# Mutating a minibinder against TsaE

The binder covered an acidic, partly hydrophobic surface of TsaE, a tRNA threonylcarbamoyladenosine biosynthesis protein from Bacteroidota. Helices and adjoining loops formed this patch, with aspartates and glutamates lying among tyrosine, methionine and leucine side chains. All structures and binding outcomes described here were computed, not measured.

Target sequence: MMLKASSLAELDEIAKRIIDCSKEKKVILFYGEMGAGKTTLIKIICKLLKVEDLTSSPTFSLVNEYYSPLLEESVYHFDFYRVDEEEEAMDMGVEDYFYSDSYCLVEWPEKIPNLLPESYVTVRVEQKAEERIYTIQ

Starting binder, 81 residues: GEEEARRFLRDLFRDYGLDPEAYRRIMDEIRRGDFDAKRFQRLLRYYIRFAAGRIDPEDLREIRQRIHDFQLELRRERRRR

This is the structural model for those sequences.
């Protein structure tokens, strides 16, 4: 599925589509170059899920934990950009989150190819000229 | 299947001295219906996250590796069928 957006209103619809596609596969992998808009899209998804920040003093930078009163469960955001070795992600217990049956929104999943679960949704974000292209699989 | 998961759970909890009440809870949940490898992994991983601060870090690393390896075994078994 390929979608395009050039405004925030269109981005809300893309985020809704991602949520609809991920009801059975709550691990969502975001691919795309630095600055392509992955984090912006993730923030919109979190807003649609009505999340609240559970951490006011984060100790680690690899995962952010939020609570969704709408879902009555946690939502996790991972950013593996600065991970040099896959073992770092294993040591912080990333697989424990992937099997929690909670949403896991993952940036830079190519840093942890051997730790990904069996099933997930992928979102590829590309910037082309005046628009962004989103490929959801 | 279920038999391999029960044996894995028993050995894991015995080898690292993990909480016997958690062991019984996970075992009971496995028995409530048809065995589901995903549900087994979810229950086990939930306990490990809850208990992580009370487990020696070196043991925790080993535990996570053993769970990872077993998870891969279960995936290979399903693909052969």
């Amino acid at each position: 599925m390929m979608l395009k957006a050039s405004s925030l209103a269109e981005l809300d619809e893309i985020a809704k589509r991602i949520i609809d596609c991920s009801k059975e596969k709550k691990v969502i992998l975001f691919y795309g170059e630095m600055g392509a808009g992955k984090t912006t899209l993730i923030k919109i998804i979190c807003k649609l899920l009505k999340v609240e920040d559970l951490t006011s003093s984060p100790t680690f930078s690899l995962v952010n934990e939020y609570y969704s009163p709408l879902l009555e469960e946690s939502v996790y955001h991972f950013d593996f950009y600065r991970v040099d070795e896959e073992e770092e992600a294993m040591d912080m217990g990333v697989e424990d989150y992937f099997y929690s049956d909670s949403y896991c929104l993952v940036e830079w999943p190519e840093k942890i190819p051997n730790l990904l679960p069996e099933s997930y949704v992928t979102v590829r974000v590309e910037q082309k000229a005046e628009e962004r292209i989103y490929t959801i699989q | 299947g279920e038999e391999e998961a029960r044996r894995f759970l028993r050995d894991l909890f015995r080898d690292y001295g993990l909480d016997p009440e958690a062991y019984r809870r996970i075992m009971d949940e496995i028995r409530r219906g048809d065995f589901d490898a995903k549900r087994f992994q979810r229950l086990l991983r939930y306990y490990i996250r809850f208990a992580a601060g009370r487990i020696d870090p070196e043991d925790l690393r080993e535990i996570r590796q053993r769970i990872h390896d077993f998870q891969l075994e279960l995936r290979r078994e399903r693909r052969r069928r």

The binder approached through helices 3 and 4. On helix 3, Q41 lay against target Y99, R42 against D101 and R49 against D96 and Y97, while R45 formed salt bridges with E95 and D96. On helix 4, R61 paired with target D91, R64 with D96, and both R75 and R78 with E118. Binder H68 and Q71 hydrogen-bonded to target E95 and Y99, respectively.

Each design was made from the best one so far, called the reference, and compared with it. Mutations always refer to the binder.

## Design 1: K38Y and Q65R

With K38Y and Q65R, the binder was predicted to bind more tightly than the starting sequence. K38, on helix 3, had made no steady contact, whereas Y38 rested against target Y99 and hydrogen-bonded to D101. On helix 4, Q65 had only grazed target M90, and the longer arginine settled against it. Either added contact could explain the gain. This design became the reference.

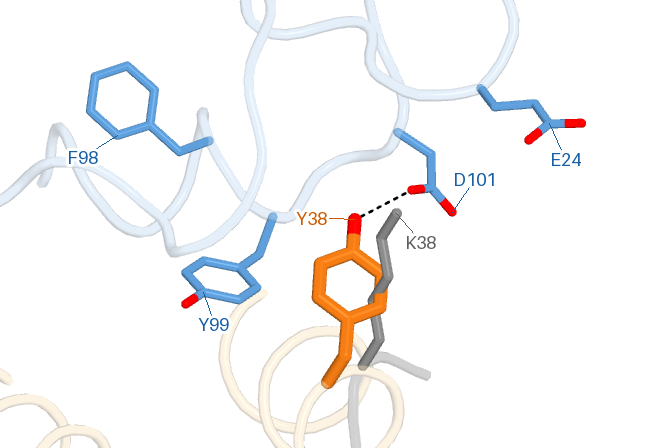
K38Y near target Y99 and D101, with the old side chain in gray, the new one in orange and target residues in blue. Throughout, dashed lines are the polar contacts of just the one model drawn; the description keeps to bonds found in a majority of the models.

## Design 2: R61E, R64V and R75L

Predicted affinity fell sharply with R61E, R64V and R75L, all on helix 4. The variant could not be placed reliably, so only the old contacts offered clues. R61 and R64 had paired with target D91 and D96. R75 had paired with E118 and hydrogen-bonded to Y99 and the L116 backbone. Valine and leucine side chains can form none of these bonds, and E61 may have been repelled by D91. The reference was kept.

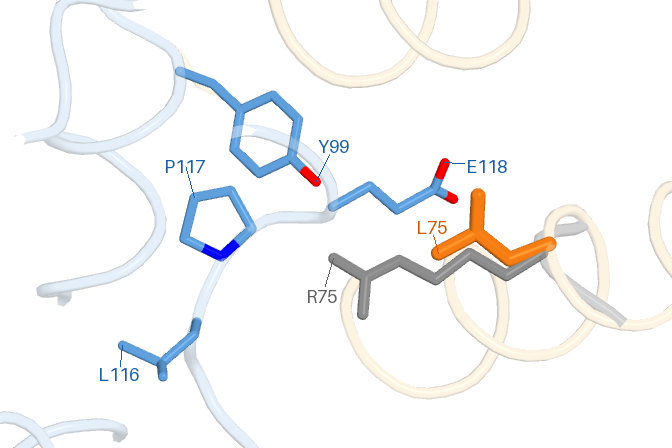
R75L with target Y99, L116, P117 and E118.

## Design 3: Q41E, R61E and R75A

The combination of Q41E, R61E and R75A ranked far worse and was dropped. Its binding mode was uncertain. Q41 had leaned on target Y99, while the arginines had held D91 and E118 at opposite ends of the patch. Adding two acids and removing two bases probably made the binder a poor electrostatic match for this surface.

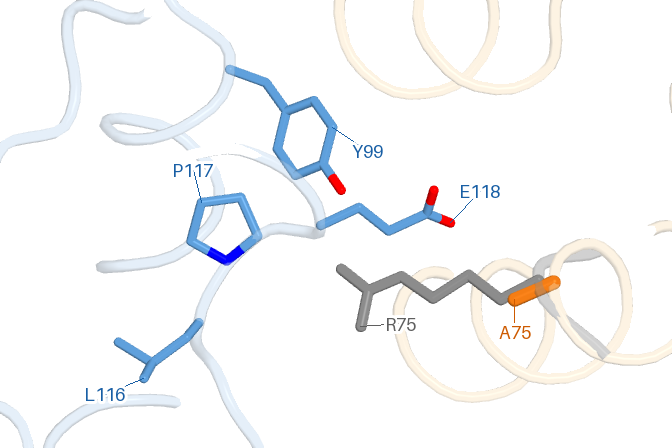
R75A beside target Y99, L116, P117 and E118.

## Design 4: R45M and R64Q

R45M with R64Q came out far behind in the prediction, with no dependable arrangement of the complex. In the reference, these arginines converged on target D96 from different helices. R45 also engaged E95 and Y99, and R64 bonded to the D91 backbone. Methionine and glutamine are fairly long but neutral, so D96 may have been left without a suitable partner. Neither mutation was retained.

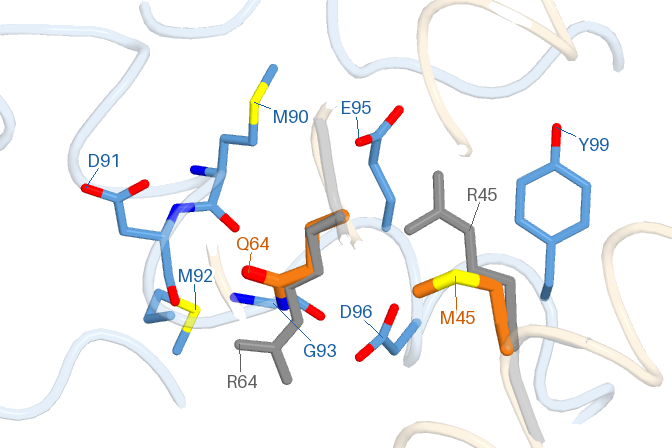
R45M and R64Q among target D91, G93, E95, D96 and Y99.

## Design 5: I30L, Q41M and R65Q

The design carrying I30L, Q41M and R65Q ranked about level with the reference. Position 30, on helix 2, had no steady target contact with either side chain, and M41 touched target Y99 as glutamine had. Restoring Q65 reduced the contact with M90 to a graze. Elsewhere, binder Q71 gained a hydrogen bond to target E95, and R61 lost its packing against D91. These shifts may have offset one another, and the reference stayed.

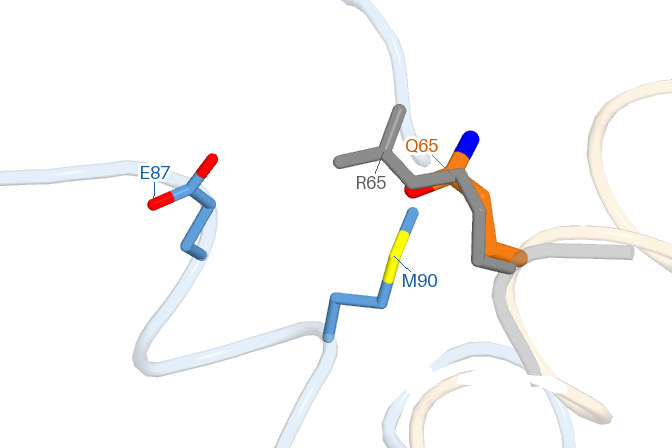
R65Q next to target E87 and M90.

## Design 6: R61A and R75E

After R61A and R75E, the binder was predicted to bind far more weakly, and its position on the target became doubtful. Alanine could not replace the salt bridge to target D91. Glutamate at 75 would face E118 and could not donate the hydrogen bonds that arginine had made. This was another setback involving positions 61 and 75 together, leaving their separate contributions unresolved. The design was discarded.

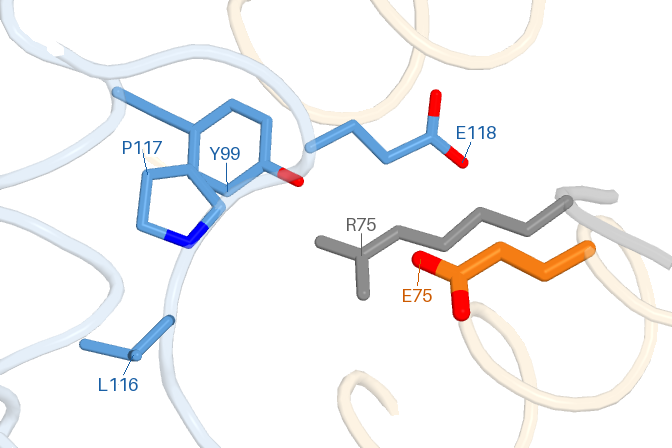
R75E alongside target Y99, L116, P117 and E118.

## Design 7: R42K and L43Q

Predicted affinity rose with R42K and L43Q, neighbors on helix 3. Lysine preserved both the packing and the salt bridge that R42 had made with target D101 in the reference, suggesting that either base suited this site. Neither L43 nor Q43 touched the target consistently. The contacts therefore did not explain the improvement. Both mutations passed into the new reference.

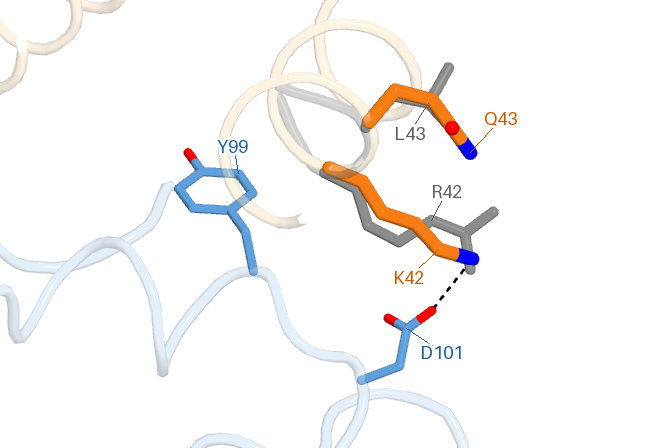
R42K and L43Q, shown with target Y99 and D101.

## Design 8: Y38H, R49D and R75W

Y38H, R49D and R75W together were markedly inferior by the score and gave no trustworthy complex. Y38 had contacted target Y99 and D101, a role that histidine could plausibly share. R49 had hydrogen-bonded to Y76 and lain against D96, where aspartate would bring like charges together. Tryptophan at 75 was bulky and uncharged, and seemed unlikely to reproduce the arginine's polar network. The reference stood.

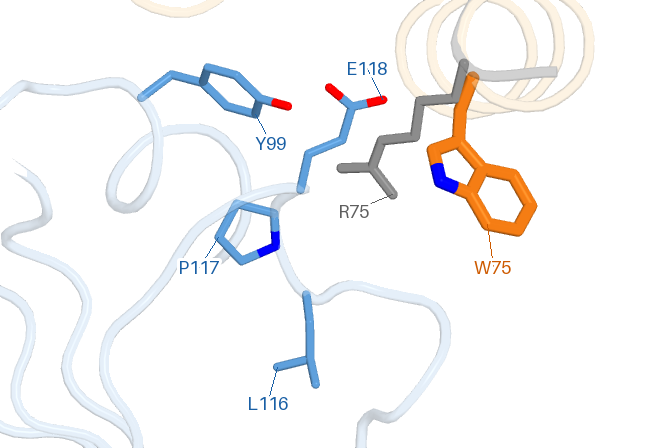
R75W with target Y99, L116, P117 and E118.

## Design 9: K42I, R45L and H68N

The set K42I, R45L and H68N ranked much worse, and the prediction did not settle on a binding mode. The aliphatic replacements could not form the former salt bridges to target D101, E95 and D96. H68, on helix 4, had rested on M90 and hydrogen-bonded to E95. Asparagine can also donate a hydrogen bond, but may have lacked the reach and surface of the ring. The set was abandoned.

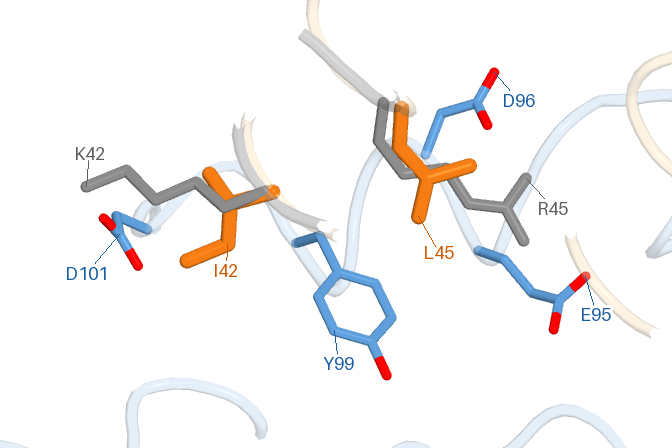
R45L and K42I near target E95, D96, Y99 and D101.

## Design 10: Q41L, K42A and R75K

With Q41L, K42A and R75K, the design came out behind in the prediction. L41 maintained the contact with target Y99, but A42 lost D101 and only brushed Y99. K75 still lay against E118, without the salt bridge or the hydrogen bonds to Y99 and the L116 backbone. Positive charge alone thus did not reproduce the arginine's contacts, although the loss at 42 could also explain the decline. The reference was unchanged.

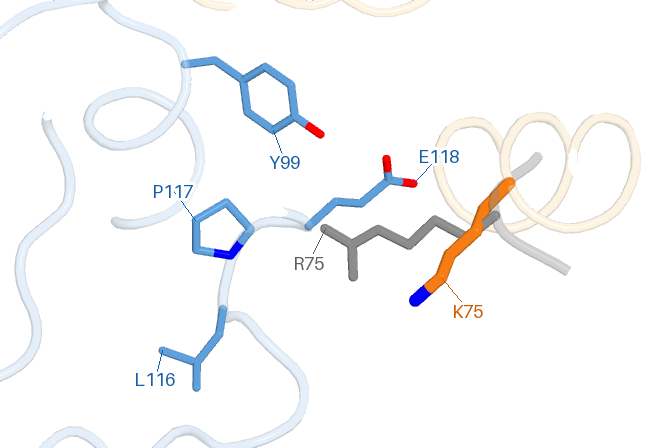
R75K beside target Y99, L116, P117 and E118.

## Design 11: Y38H, R45Y and R49H

The helix 3 mutations Y38H, R45Y and R49H were together superior by the score. H38 kept the tyrosine's contact with target Y99 and its hydrogen bond to D101. Y45 gave up the arginine's salt bridges but still lay across E95, D96 and Y99. H49 exchanged a hydrogen bond to Y76 for one to D96, and also touched Y97.

On helix 4, R64 gained contact with target M90 but lost its bond to the D91 backbone, and R75 lost its salt bridge to E118. A close fit of the rings may have outweighed these losses. Positive charge at 45 was evidently dispensable in this setting, and all three mutations entered the reference.

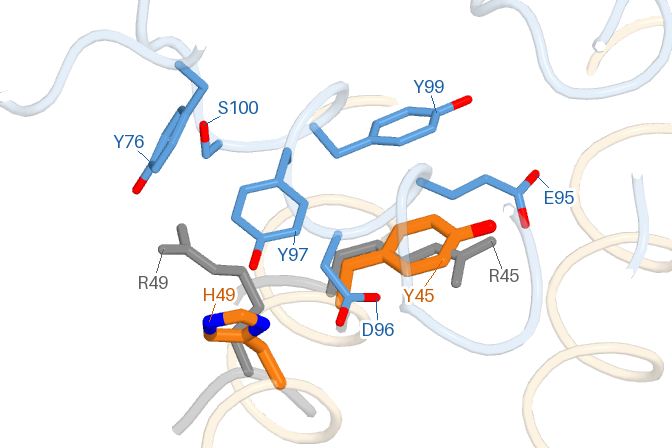
R45Y and R49H among target Y76, E95, D96, Y97 and Y99.

## Design 12: K42V and H49Y

K42V plus H49Y was predicted to bind much more weakly, with no reliable placement. Valine could not pair with target D101 as lysine had. Tyrosine is longer than histidine and carries its donor farther out, so it may have missed D96 or crowded Y97. Both mutations were set aside.

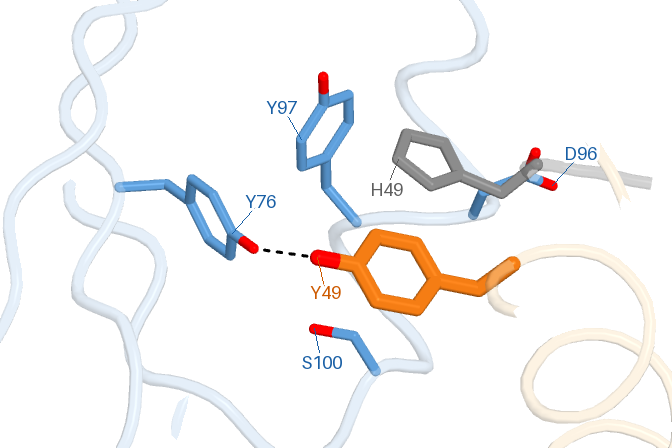
H49Y near target Y76, D96, Y97 and S100.

## Design 13: Y45T and R61Y

Predicted affinity fell steeply on introducing Y45T and R61Y, and the docking was uncertain. Threonine was probably too short to span target E95, D96 and Y99, while tyrosine at 61 could not form the salt bridge to D91. Replacing R61 had now accompanied a large setback even with R75 intact, though the change at 45 clouded the attribution. The reference remained.

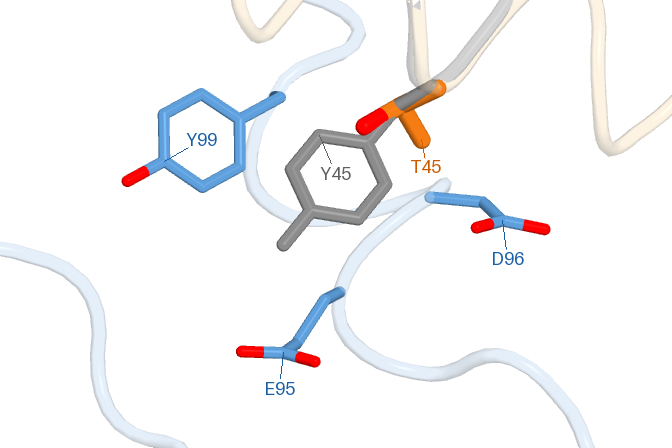
Y45T with target E95, D96 and Y99.

## Design 14: H38R and Y45F

The pair H38R and Y45F ranked far worse and yielded no convincing complex. Arginine might have suited target D101 in charge, but lacked the compact ring that had rested on Y99. Phenylalanine removed only the hydroxyl of Y45, for which no hydrogen bond had been seen. The old contacts did not account for so large a drop. Neither mutation was kept.

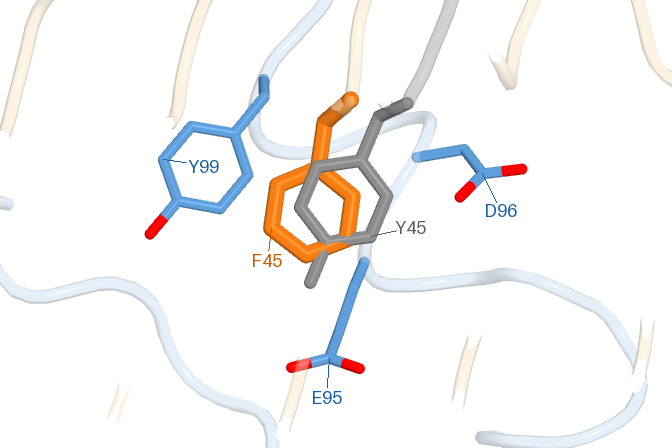
Y45F beside target E95, D96 and Y99.

## Design 15: E29D, I30L and Q41S

E29D, I30L and Q41S came out ahead in the prediction. The helix 2 positions, 29 and 30, had no steady target contact before or after, and the small S41 still touched target Y99. Binder R64 regained its hydrogen bond to the D91 backbone while leaving M90, and Q71 lost a hydrogen bond to E95. A subtle repositioning may have helped, but the contacts gave no clear cause. This design became the reference.

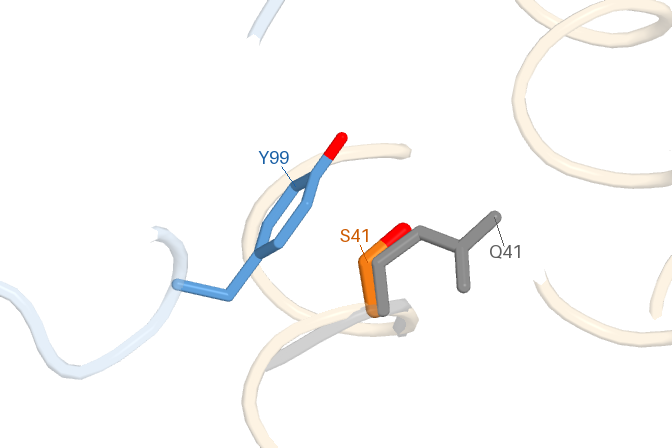
Q41S next to target Y99.

## Design 16: K42L and Y45F

The design with K42L and Y45F was far inferior by the score and could not be positioned with confidence. Leucine removed the charge that had paired with target D101, and phenylalanine left a wholly nonpolar ring to face E95 and D96. Y45F had now featured in large losses with different partners, suggesting that the hydroxyl suited these acidic surroundings, although it was never tested alone. The reference was retained.

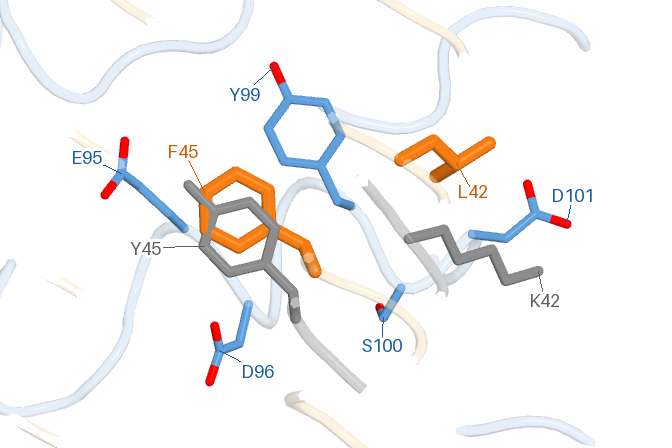
Y45F and K42L near target E95, D96, Y99 and D101.

## The resulting binder

Design 15 was the best overall. It ranked far better than the start and had a confidently predicted interface. It carried E29D, I30L, K38H, Q41S, R42K, L43Q, R45Y, R49H and Q65R.

Final sequence: GEEEARRFLRDLFRDYGLDPEAYRRIMDDLRRGDFDAHRFSKQLYYYIHFAAGRIDPEDLREIRRRIHDFQLELRRERRRR

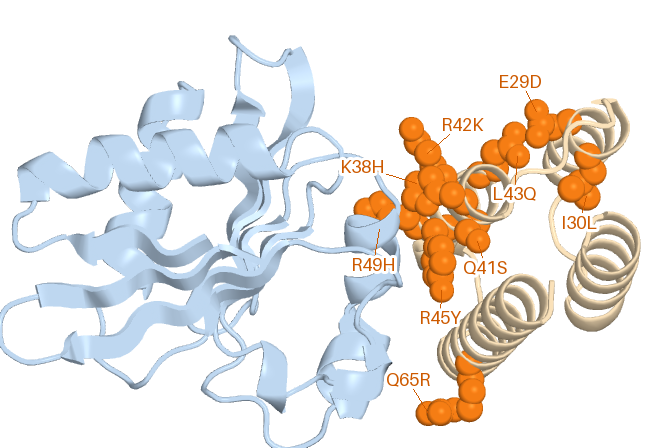
The final complex, with the target in pale blue, the binder in pale orange and side chains that differ from the start as orange spheres.

## What this target wants from a binder

On helix 4, the predictions favored arginines: binder R61 for target D91, R64 for D96 and the D91 backbone, and R75 for hydrogen bonds to Y99 and the L116 backbone. Binder H68 against M90 and E95, Q71 against Y99, R78 paired with E118, and R65 reaching E87 and M90 completed that side, though R65 appeared less critical.

On helix 3, they favored rings with polar groups: histidine or tyrosine at 38 for target Y99 and D101, tyrosine at 45 across E95, D96 and Y99, and histidine at 49 for D96 and Y97. Position 42 fared best with a base facing D101, while 41 kept its contact with Y99 through several neutral side chains.

The predictions disfavored designs that put acids opposite the target's acids, replaced R61, R64 or R75, or made positions 42 or 45 nonpolar. Because mutations always came in groups, these position-by-position preferences remain inferences.